# Nanobody swaps against a BlaI/MecI/CopY family regulator

The target is a BlaI/MecI/CopY family transcriptional regulator from Eubacteriales.

Target sequence: MERKKTRLNESEMKVMQIIWNAGHPITGQQVLGQITEQYKGSWHPRTIYPLMRKLSEKGMIRDVGSARVGKVYARQFLPAISRPEYMALRIMETLPEAELPQFLSYFSY

Starting nanobody, numbered sequentially along the chain: DVQLVESGGGLVQPGGSLRLSCAASESISDFISPAWYRQGPGEQRELVAVITSSGRTLYADSVKGRFTISRDNAKNMVYLLMSNLRPEDTAVYYCNRFFGDPWGQGTQVTVSS

This is the structural model for those sequences.
Amino acid sequence: MERKKTRLNESEMKVMQIIWNAGHPITGQQVLGQITEQYKGSWHPRTIYPLMRKLSEKGMIRDVGSARVGKVYARQFLPAISRPEYMALRIMETLPEAELPQFLSYFSY
Amino acid sequence: DVQLVESGGGLVQPGGSLRLSCAASESISDFISPAWYRQGPGEQRELVAVITSSGRTLYADSVKGRFTISRDNAKNMVYLLMSNLRPEDTAVYYCNRFFGDPWGQGTQVTVSS
């Protein structure tokens, strides 16, 4: 039950991939542009902005201020958790505890 | 961002017990997993224990069965209960988020007769 709180659905993960890959603070408009270019599907501001708000409320991204985009200002976001950190969390939440030592040994050589 | 500060170190005899505390500056997000690390004299820093928001844990083999990590979300606290301490547990102990950076000053634990 508690393990499902940190699971991201397909759309959330695609948004997070864009945000993690950016390497800098990113706006919702930039996310919309990049996700539309990178993933097939129907992407629209009315789906992206609420999705990003949900990610922010969950603690996956954080609002870090505003930036000028053309003649207007837009909120910028950064990941609140790194991609490796999130993947480690998901592994700990999904593998049986008895299997964690063996999993980790693959990375130690 | 959340800051984690260690305390509770000291001098303990072999076979003794000690509880380390880690105070968080604010509520710990469900996506942050607090962890304890340690660094002995002349050694590299190593993971000791980690706990997720759902209560899943991982321990280093050297401490399994002797150390217990726990969290109290209402108090923004994380603990490491160390039992049956050995001289080789002597180290500076650090509390951080799993894969976290930067590091605090830590708390010294010395196990010696």
């Amino acid at each position: 039950m508690e393990r499902k709180k940190t699971r991201l659905n397909e759309s959330e993960m695609k948004v997070m991939q864009i945000i993690w890959n950016a390497g800098h603070p990113i706006t919702g408009q930039q996310v919309l542009g990049q996700i539309t270019e990178q993933y097939k599907g129907s992407w629209h501001p009315r789906t992206i902005y609420p999705l990003m708000r949900k990610l922010s409320e969950k603690g996956m991204i954080r609002d870090v201020g505003s930036a000028r985009v053309g003649k207007v200002y837009a909120r910028q976001f950064l990941p609140a958790i790194s991609r490796p950190e999130y993947m480690a969390l998901r592994i700990m939440e999904t593998l049986p505890e008895a299997e964690l030592p063996q999993f980790l040994s693959y990375f130690s050589y | 961002d959340v800051q984690l500060v260690e305390s509770g170190g000291g001098l303990v005899q072999p076979g003794g017990s000690l509880r380390l505390s880690c105070a968080a500056s604010e509520s710990i997000s469900d996506f942050i997993s607090p962890a304890w690390y340690r660094q002995g004299p002349g050694e590299q820093r190593e993971l000791v224990a980690v706990i997720t928001s759902s209560g899943r844990t991982l321990y280093a083999d050297s401490v399994k069965g002797r150390f217990t990590i726990s969290r109290d979300n209402a108090k923004n606290m994380v603990y490491l209960l160390m039992s049956n301490l050995r001289p080789e547990d002597t180290a500076v102990y650090y509390c951080n988020r799993f894969f976290g950076d930067p590091w605090g000053q830590g708390t010294q634990v010395t196990v010696s007769s």

All structures and binding outcomes here are computed predictions, and none has been measured in the lab.

## Phe98 to Leu

Is swapping the nanobody's Phe98 to Leu likely to hurt binding? No, it is predicted to help, and this mutant becomes the current lead.

In CDR3, Phe98 rests against the target's helical residues Ala88 and Met92. The smaller Leu only grazes them and nearby Glu85. A branched side chain may fit more comfortably than a rigid ring, but the lighter contacts do not explain the gain.

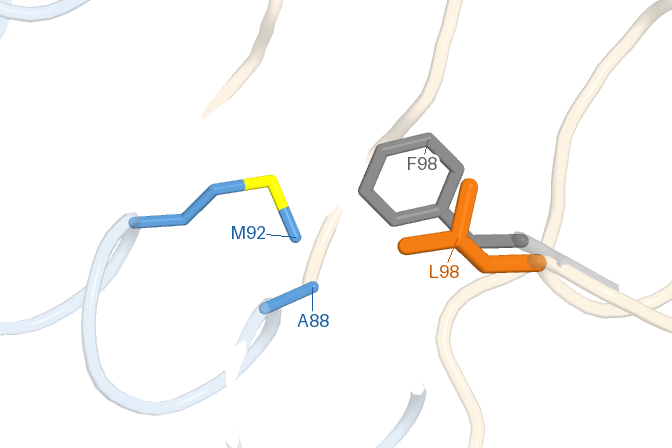
Phe98 to Leu beside target Ala88 and Met92, with the old side chain in gray, the new one in orange and target residues in blue. Throughout, dashed lines are the polar contacts of just the one model drawn; the text counts only contacts that most of the models share.

## Asp30 to Asn, Phe31 to Leu and Ile32 to Tyr

With CDR1 swaps Asp30 to Asn, Phe31 to Leu and Ile32 to Tyr, does predicted binding match, exceed or fall short of the current lead's? It falls short.

In the lead, Asp30 forms a salt bridge with target Lys5, Phe31 nestles among target Thr6, Lys58, Met60, Ile81 and Tyr86, and Ile32 brushes target Ile81 and Glu85. The mutant has no reliable placement. The lost charge, the lost ring or the added bulk could each be responsible.

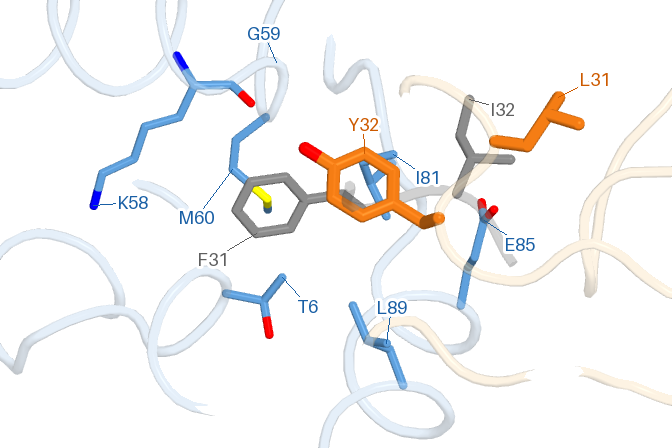
Phe31 to Leu and Ile32 to Tyr, overlaid on the earlier pose near target Met60, Ile81 and Glu85.

## Phe31 to Leu, Ile32 to Ser and Ser54 to Thr

Could Phe31 to Leu, Ile32 to Ser and Ser54 to Thr boost binding? No, predicted binding drops sharply.

Two hydrophobic CDR1 side chains shrink, while CDR2's Ser54, which hydrogen bonds to target Glu93, gains a methyl group. Thr keeps a hydroxyl, but the binding mode is too uncertain to tell whether that bond survives.

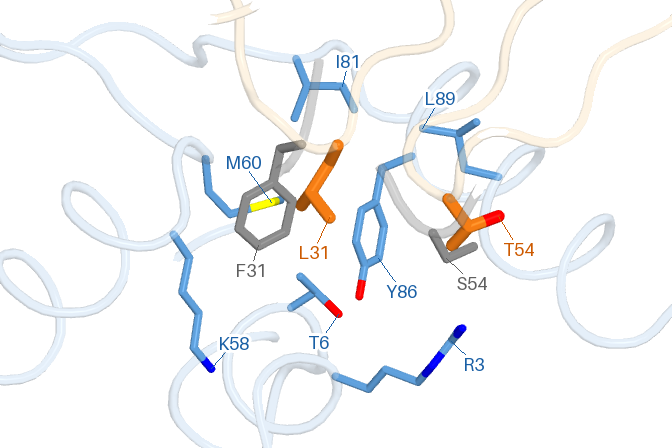
Phe31 to Leu and Ser54 to Thr, with target Arg3, Met60, Ile81 and Tyr86.

## Phe31 to Leu, Thr52 to Ala and Ser53 to Leu

Are Phe31 to Leu, Thr52 to Ala and Ser53 to Leu likely to weaken the interaction? Yes, the prediction is much worse.

CDR2's Thr52 lies against target Leu89, Met92 and Glu93 and hydrogen bonds to that glutamate, which Ser53 just reaches. The swaps remove both hydroxyls along with the Phe31 ring, and no dependable pose emerges. The loss cannot be pinned on any one of them.

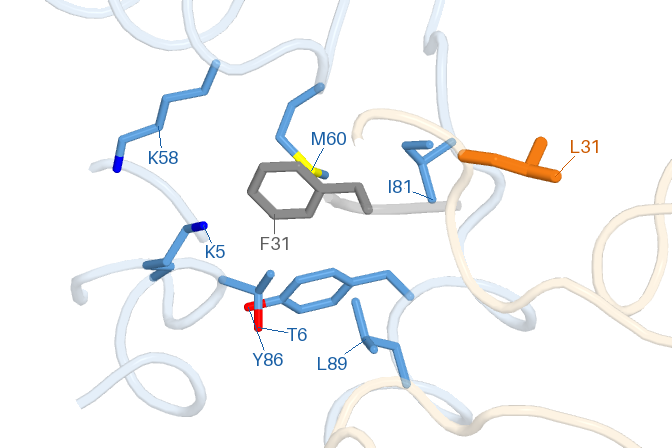
Phe31 to Leu, overlaid on the earlier pose among target Thr6, Lys58, Met60, Ile81 and Tyr86.

## Phe31 to Leu

Does Phe31 to Leu alone retain, improve or reduce predicted binding? It reduces it.

Leu is still hydrophobic, yet the mutant fails to settle convincingly on the target. With the rest of the lead unchanged, the broad ring probably does a better job of spanning the patch around target Met60, Ile81 and Tyr86.

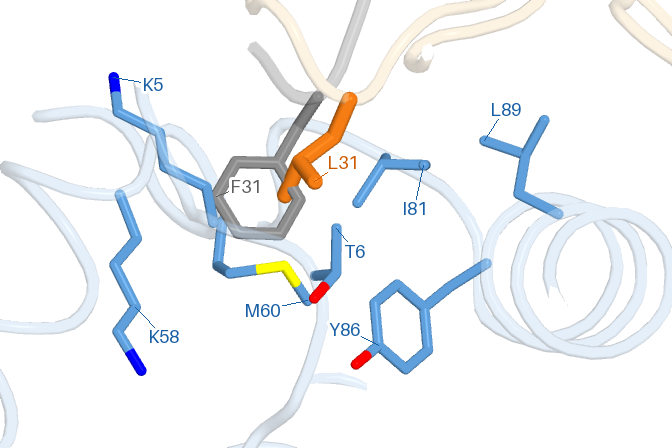
Phe31 to Leu, with target Thr6, Lys58, Met60, Ile81 and Tyr86.

## Thr52 to Ile

Might Thr52 to Ile strengthen binding? No, it is expected to weaken it.

Ile52 keeps the contact with target Met92 but gives up those with Leu89 and Glu93, including the hydrogen bond. The nanobody's Ser53 and the backbone of Ser54 bond to Glu93 instead, and its Leu58 reaches target Pro101. However, Val50 leaves target Met92, and Arg56 and Arg97 lose their bonds to the backbones of target Glu93 and Ala80, respectively. With these neighbors, Ile seems to cost more than it brings.

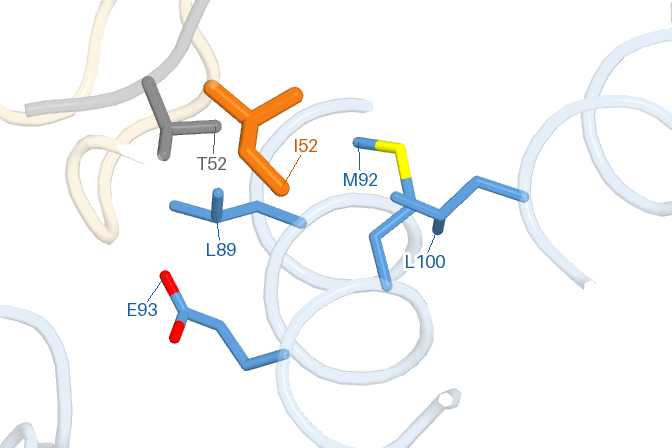
Thr52 to Ile, with target Leu89, Met92, Glu93 and Leu100.

## Ser29 to Leu

Would Ser29 to Leu be expected to harm binding? Yes, this mutant is predicted to bind less well.

Ser29 sits in CDR1, lightly touching target Lys58, while Leu29 finds no lasting partner. The pose moves: Ser53 and the Ser54 backbone gain bonds to target Glu93 and Leu58 meets target Pro101, but Val50 and Thr52 slip off target Met92, and Thr52 also leaves Leu89. That lost hydrophobic packing may account for the decline.

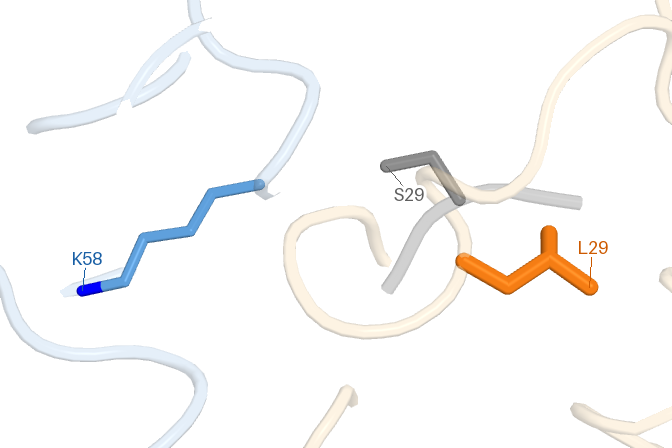
Ser29 to Leu beside target Lys58.

## Phe31 to Leu, Thr52 to Ile and Leu58 to Ala

Do Phe31 to Leu, Thr52 to Ile and Leu58 to Ala leave predicted binding above, below or level with the current lead? About level, so the lead stays.

This time Leu31 does find a seat, against target Thr6, Gly59, Met60 and Ile81, and Ile52 touches Met92. In CDR2, shortening Leu58 to Ala trades target Leu104 for Leu100, and framework residue Leu47 takes over Leu104. Ser53 gains contact with target Leu89 and a bond to Glu93, while Val50 and Phe99 lose Met92 and Pro84, respectively.

Two swaps that each hurt alone are tolerated here, perhaps because Ala58 lets the nanobody settle differently.

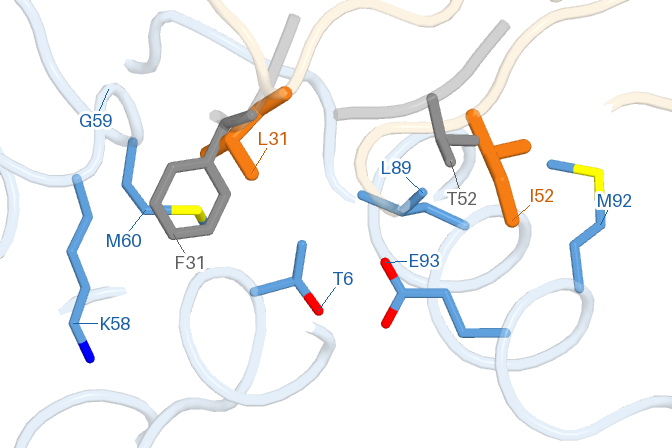
Phe31 to Leu and Thr52 to Ile, with target Gly59, Met60, Leu89, Met92 and Glu93.

## Arg97 to Ile

Could Arg97 to Ile improve binding? No, a large loss is predicted.

CDR3's Arg97 makes a salt bridge with target Glu85 and a hydrogen bond to the backbone of target Ala80. An Ile side chain can do neither, which probably explains why the mutant has no well-defined pose.

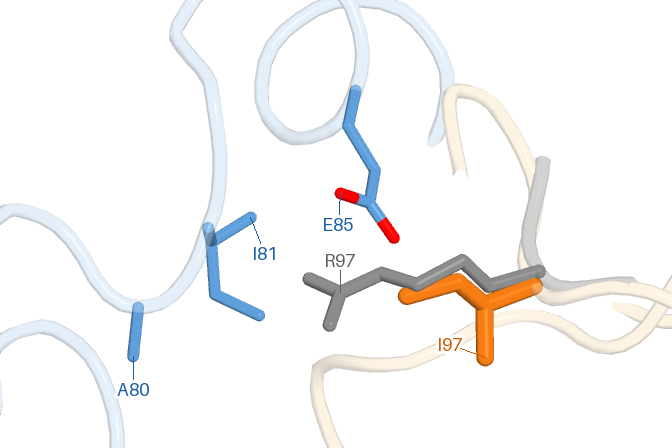
Arg97 to Ile, overlaid on the earlier pose by target Ala80, Ile81 and Glu85.

## Phe31 to Leu, Ser54 to His and Phe99 to Arg

Are Phe31 to Leu, Ser54 to His and Phe99 to Arg likely to hurt? Yes, modelled binding is far weaker.

Besides trimming Phe31, this puts a ring where Ser54 bonds to target Glu93. It also puts a charge where CDR3's Phe99 covers target Pro84, Glu85 and Ala88. Arg could in principle pair with Glu85, but no trustworthy complex forms, and the three effects cannot be separated.

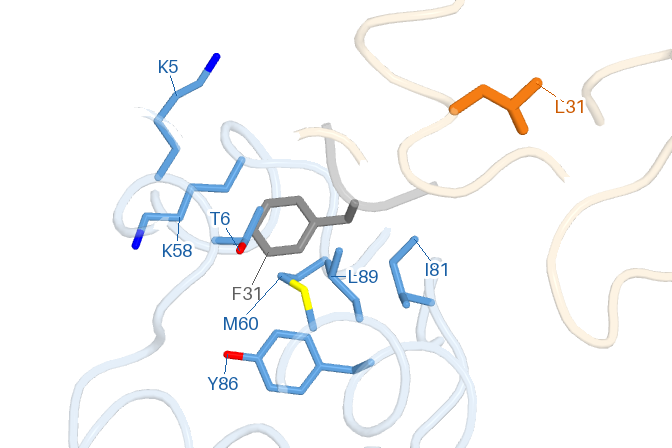
Phe31 to Leu, overlaid on the earlier pose near target Thr6, Met60, Ile81 and Tyr86.

## Arg97 to Gly

Does Arg97 to Gly keep, beat or trail the current lead's predicted binding? It trails by a wide margin.

Gly has no side chain to reach target Glu85 or Ala80, and the nanobody's placement becomes uncertain. Since Gly fares badly too, crowding by Ile looks a less likely explanation than the loss of Arg's polar bonds.

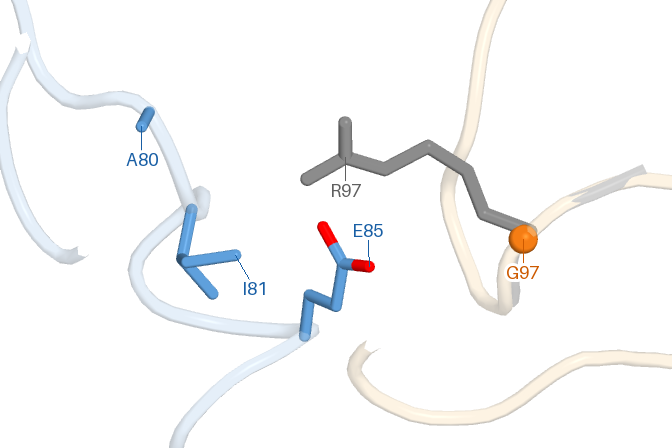
Arg97 to Gly, overlaid on the earlier pose by target Ala80, Ile81 and Glu85.

## Arg97 to Met

Can Arg97 to Met boost binding? No, the predicted interaction is much poorer.

Met is long and flexible like Arg, but it has no charge for target Glu85 and no donor for the Ala80 backbone. Again the pose is unresolved, suggesting that reach alone is not enough.

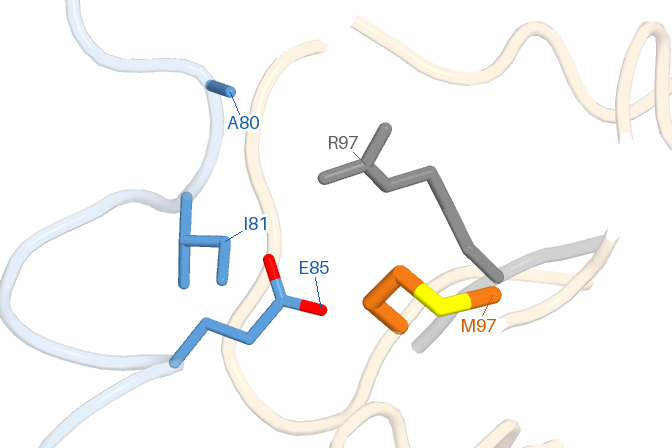
Arg97 to Met, with target Ala80, Ile81 and Glu85.

## Thr57 to Lys

Is Thr57 to Lys likely to impair binding? Yes, predicted binding falls.

Thr57, in CDR2, skims target Glu97 and Leu100. Lys might seem a natural partner for the glutamate, but the mutant adopts no clear binding mode. The faint original contacts do not explain why.

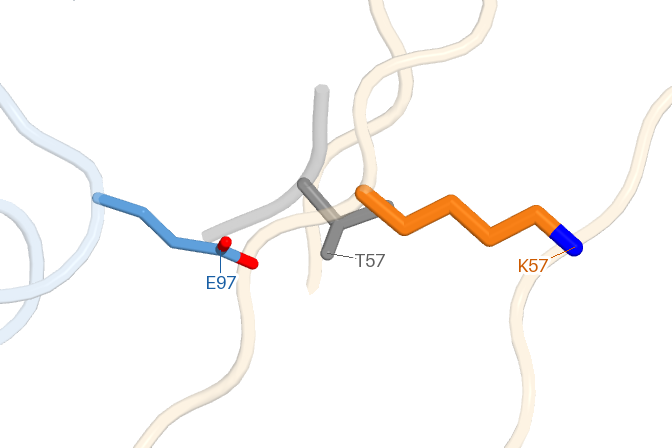
Thr57 to Lys beside target Glu97.

## Thr52 to Arg

Does Thr52 to Arg hold, raise or lower predicted binding? It lowers it greatly.

Thr52 fits against target Leu89 and Met92 while bonding to Glu93, and with Arg there is no credible pose. Despite the acidic neighbor, a long, charged side chain is probably hard to accommodate on this partly hydrophobic stretch of helix.

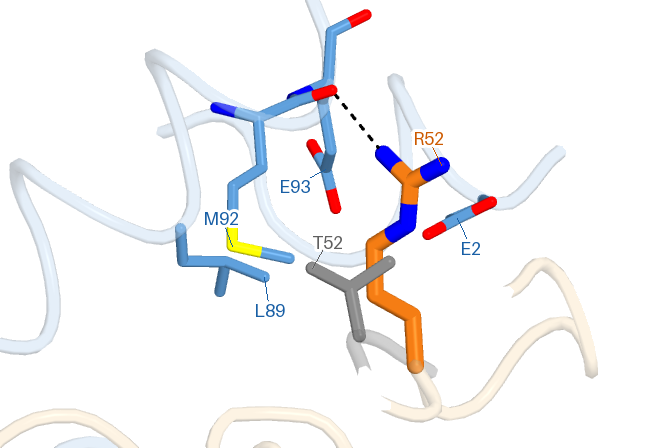
Thr52 to Arg, with target Leu89, Met92 and Glu93.

## Ser53 to Arg

Could Ser53 to Arg tighten binding? No, it is predicted to be far worse.

Ser53 has only glancing contact with target Glu93, yet the swap leaves the complex poorly defined. Arg may be too large for the spot, or be repelled by the target's Arg3 and Lys5.

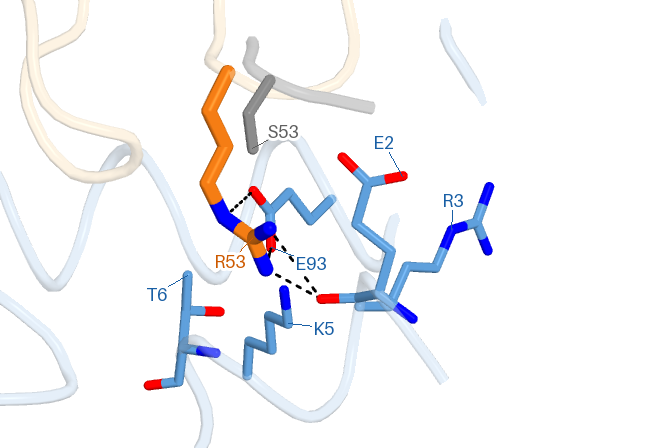
Ser53 to Arg, with target Arg3, Lys5 and Glu93.

## Thr52 to Ile, Arg56 to Lys and Leu58 to Ala

Are Thr52 to Ile, Arg56 to Lys and Leu58 to Ala likely to hurt binding? No, they are predicted to help greatly, and this mutant becomes the current lead, with Leu98 carried along.

Ile52 now lies across target Leu89, Met92 and Glu93. In CDR2, Lys56 keeps Arg56's hydrogen bonds to the backbone of target Met92, Glu93 and Leu95, along with its packing against Glu97. It also adds contact with Leu100 and no longer sits close to the like-charged target Arg3. Ala58 leaves target Leu104 for Leu100 and Pro101.

Elsewhere, Ser53 and the Ser54 backbone bond to target Glu93 and Phe31 gains Gly59, while Val50 loses Met92 and Phe99 loses Pro84. A closer CDR2 fit with less repulsion is a plausible reason for the gain, but the credit belongs to the combination. The earlier mutant with Ile52 and Ala58 differs at both 31 and 56, so it does not isolate Lys56.

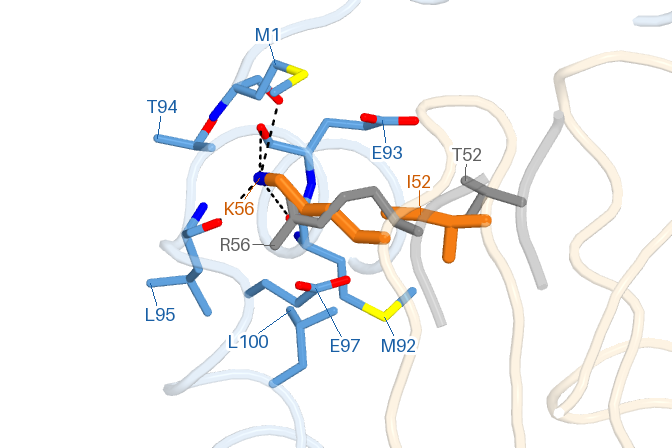
Arg56 to Lys and Thr52 to Ile, with target Met92, Glu93, Leu95, Glu97 and Leu100.

## Ser53 to Ile

Does Ser53 to Ile match, exceed or fall short of the current lead in predicted binding? It falls far short.

In this lead, Ser53 hydrogen bonds to target Glu93 and, through its backbone, to target Arg3. Ile53 loses both bonds and merely brushes Glu93. The Ser54 backbone lets go of Glu93 too, and Phe99's new contact with target Ala88 appears to be little compensation. The site seems to need a small polar residue.

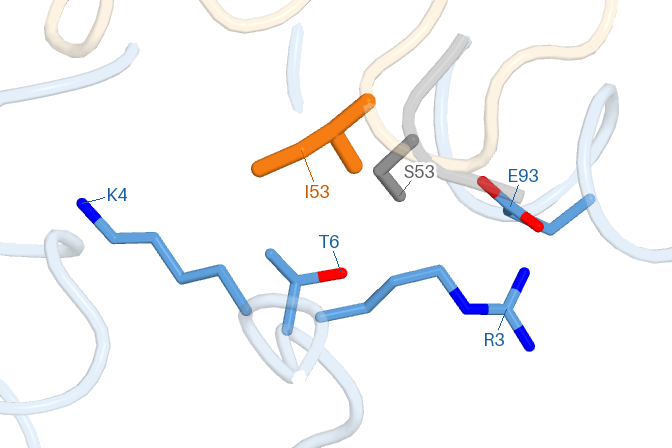
Ser53 to Ile, with target Arg3, Thr6 and Glu93.

## Ser53 to Ala, Arg97 to Asn and Leu98 to Met

Might Ser53 to Ala, Arg97 to Asn and Leu98 to Met enhance binding? No, the prediction is a steep decline.

Ala53 lacks the hydroxyl for target Glu93, and Asn97 is too short and neutral to reproduce the salt bridge with Glu85. Met replaces a Leu98 that now sits against target Met92 and Leu104. No convincing pose remains. Earlier single swaps make positions 53 and 97 suspects, but Met98's effect is unknown.

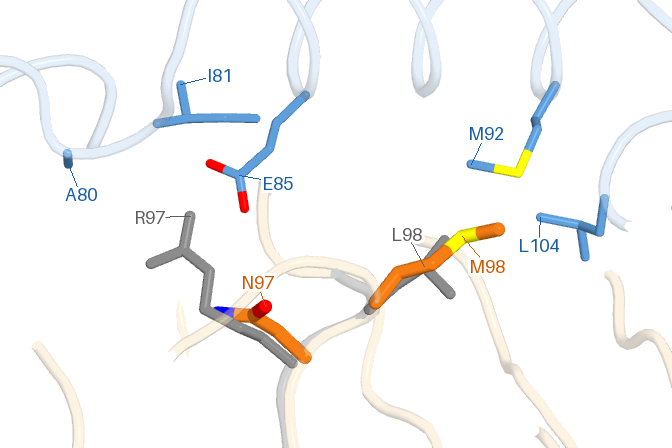
Leu98 to Met and Arg97 to Asn, overlaid on the earlier pose with target Ala80, Glu85, Met92 and Leu104.

## Lys56 to Tyr

Is Lys56 to Tyr likely to damage the interaction? Yes, predicted binding is much weaker.

Lys56 bonds to the backbone of target Met92, Glu93 and Leu95, where a helix gives way to a loop, and Tyr yields no secure placement. Exposed carbonyls at a helix end suit a flexible, positively charged donor such as Lys or Arg, a role that a stiff, neutral ring probably cannot fill.

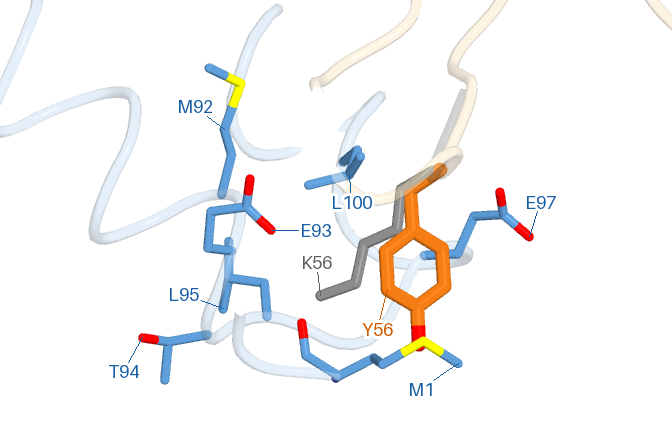
Lys56 to Tyr, overlaid on the earlier pose with target Met92, Glu93, Leu95, Glu97 and Leu100.

## What this target wants from a binder

The best design carries Thr52 to Ile, Arg56 to Lys, Leu58 to Ala and Phe98 to Leu. It is predicted to bind far better than the starting nanobody, with moderate confidence in the modelled interface.

Final sequence: DVQLVESGGGLVQPGGSLRLSCAASESISDFISPAWYRQGPGEQRELVAVIISSGKTAYADSVKGRFTISRDNAKNMVYLLMSNLRPEDTAVYYCNRLFGDPWGQGTQVTVSS

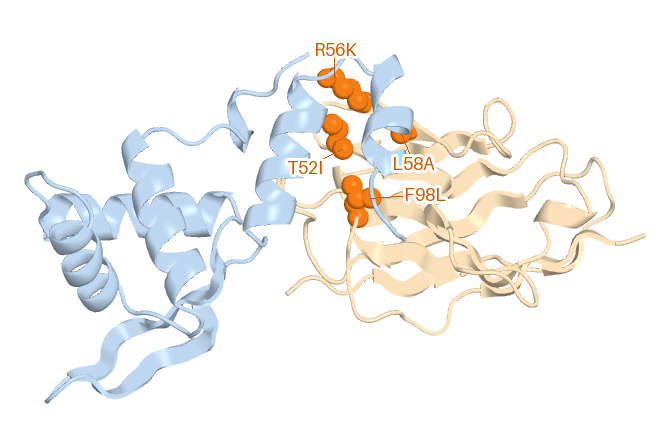
The whole final complex, with the target in pale blue, the nanobody in pale orange and side chains that differ from the start as orange spheres.

The predictions favor positive charge at two nanobody positions: Arg97 for target Glu85 and the Ala80 backbone, and Lys56 for the backbone around target Met92 to Leu95. Between these anchors, they favor a small hydroxyl at Ser53, which joins Ser54 in bonding to target Glu93.

For packing, they favor aromatic Phe31 on the patch around target Met60, Ile81 and Tyr86, and aliphatic Leu98 by Met92 and Leu104. Ile52 on target Leu89 and Met92 and a small Ala58 by Leu100 and Pro101 are favored as a set with Lys56, since Ile52 alone is a setback.

The same predictions argue against neutral replacements for Arg97, Tyr at 56, bulk at 53 and Leu at 29. They also discourage adding positive charge at 52, 53 or 57 simply because a target glutamate is nearby.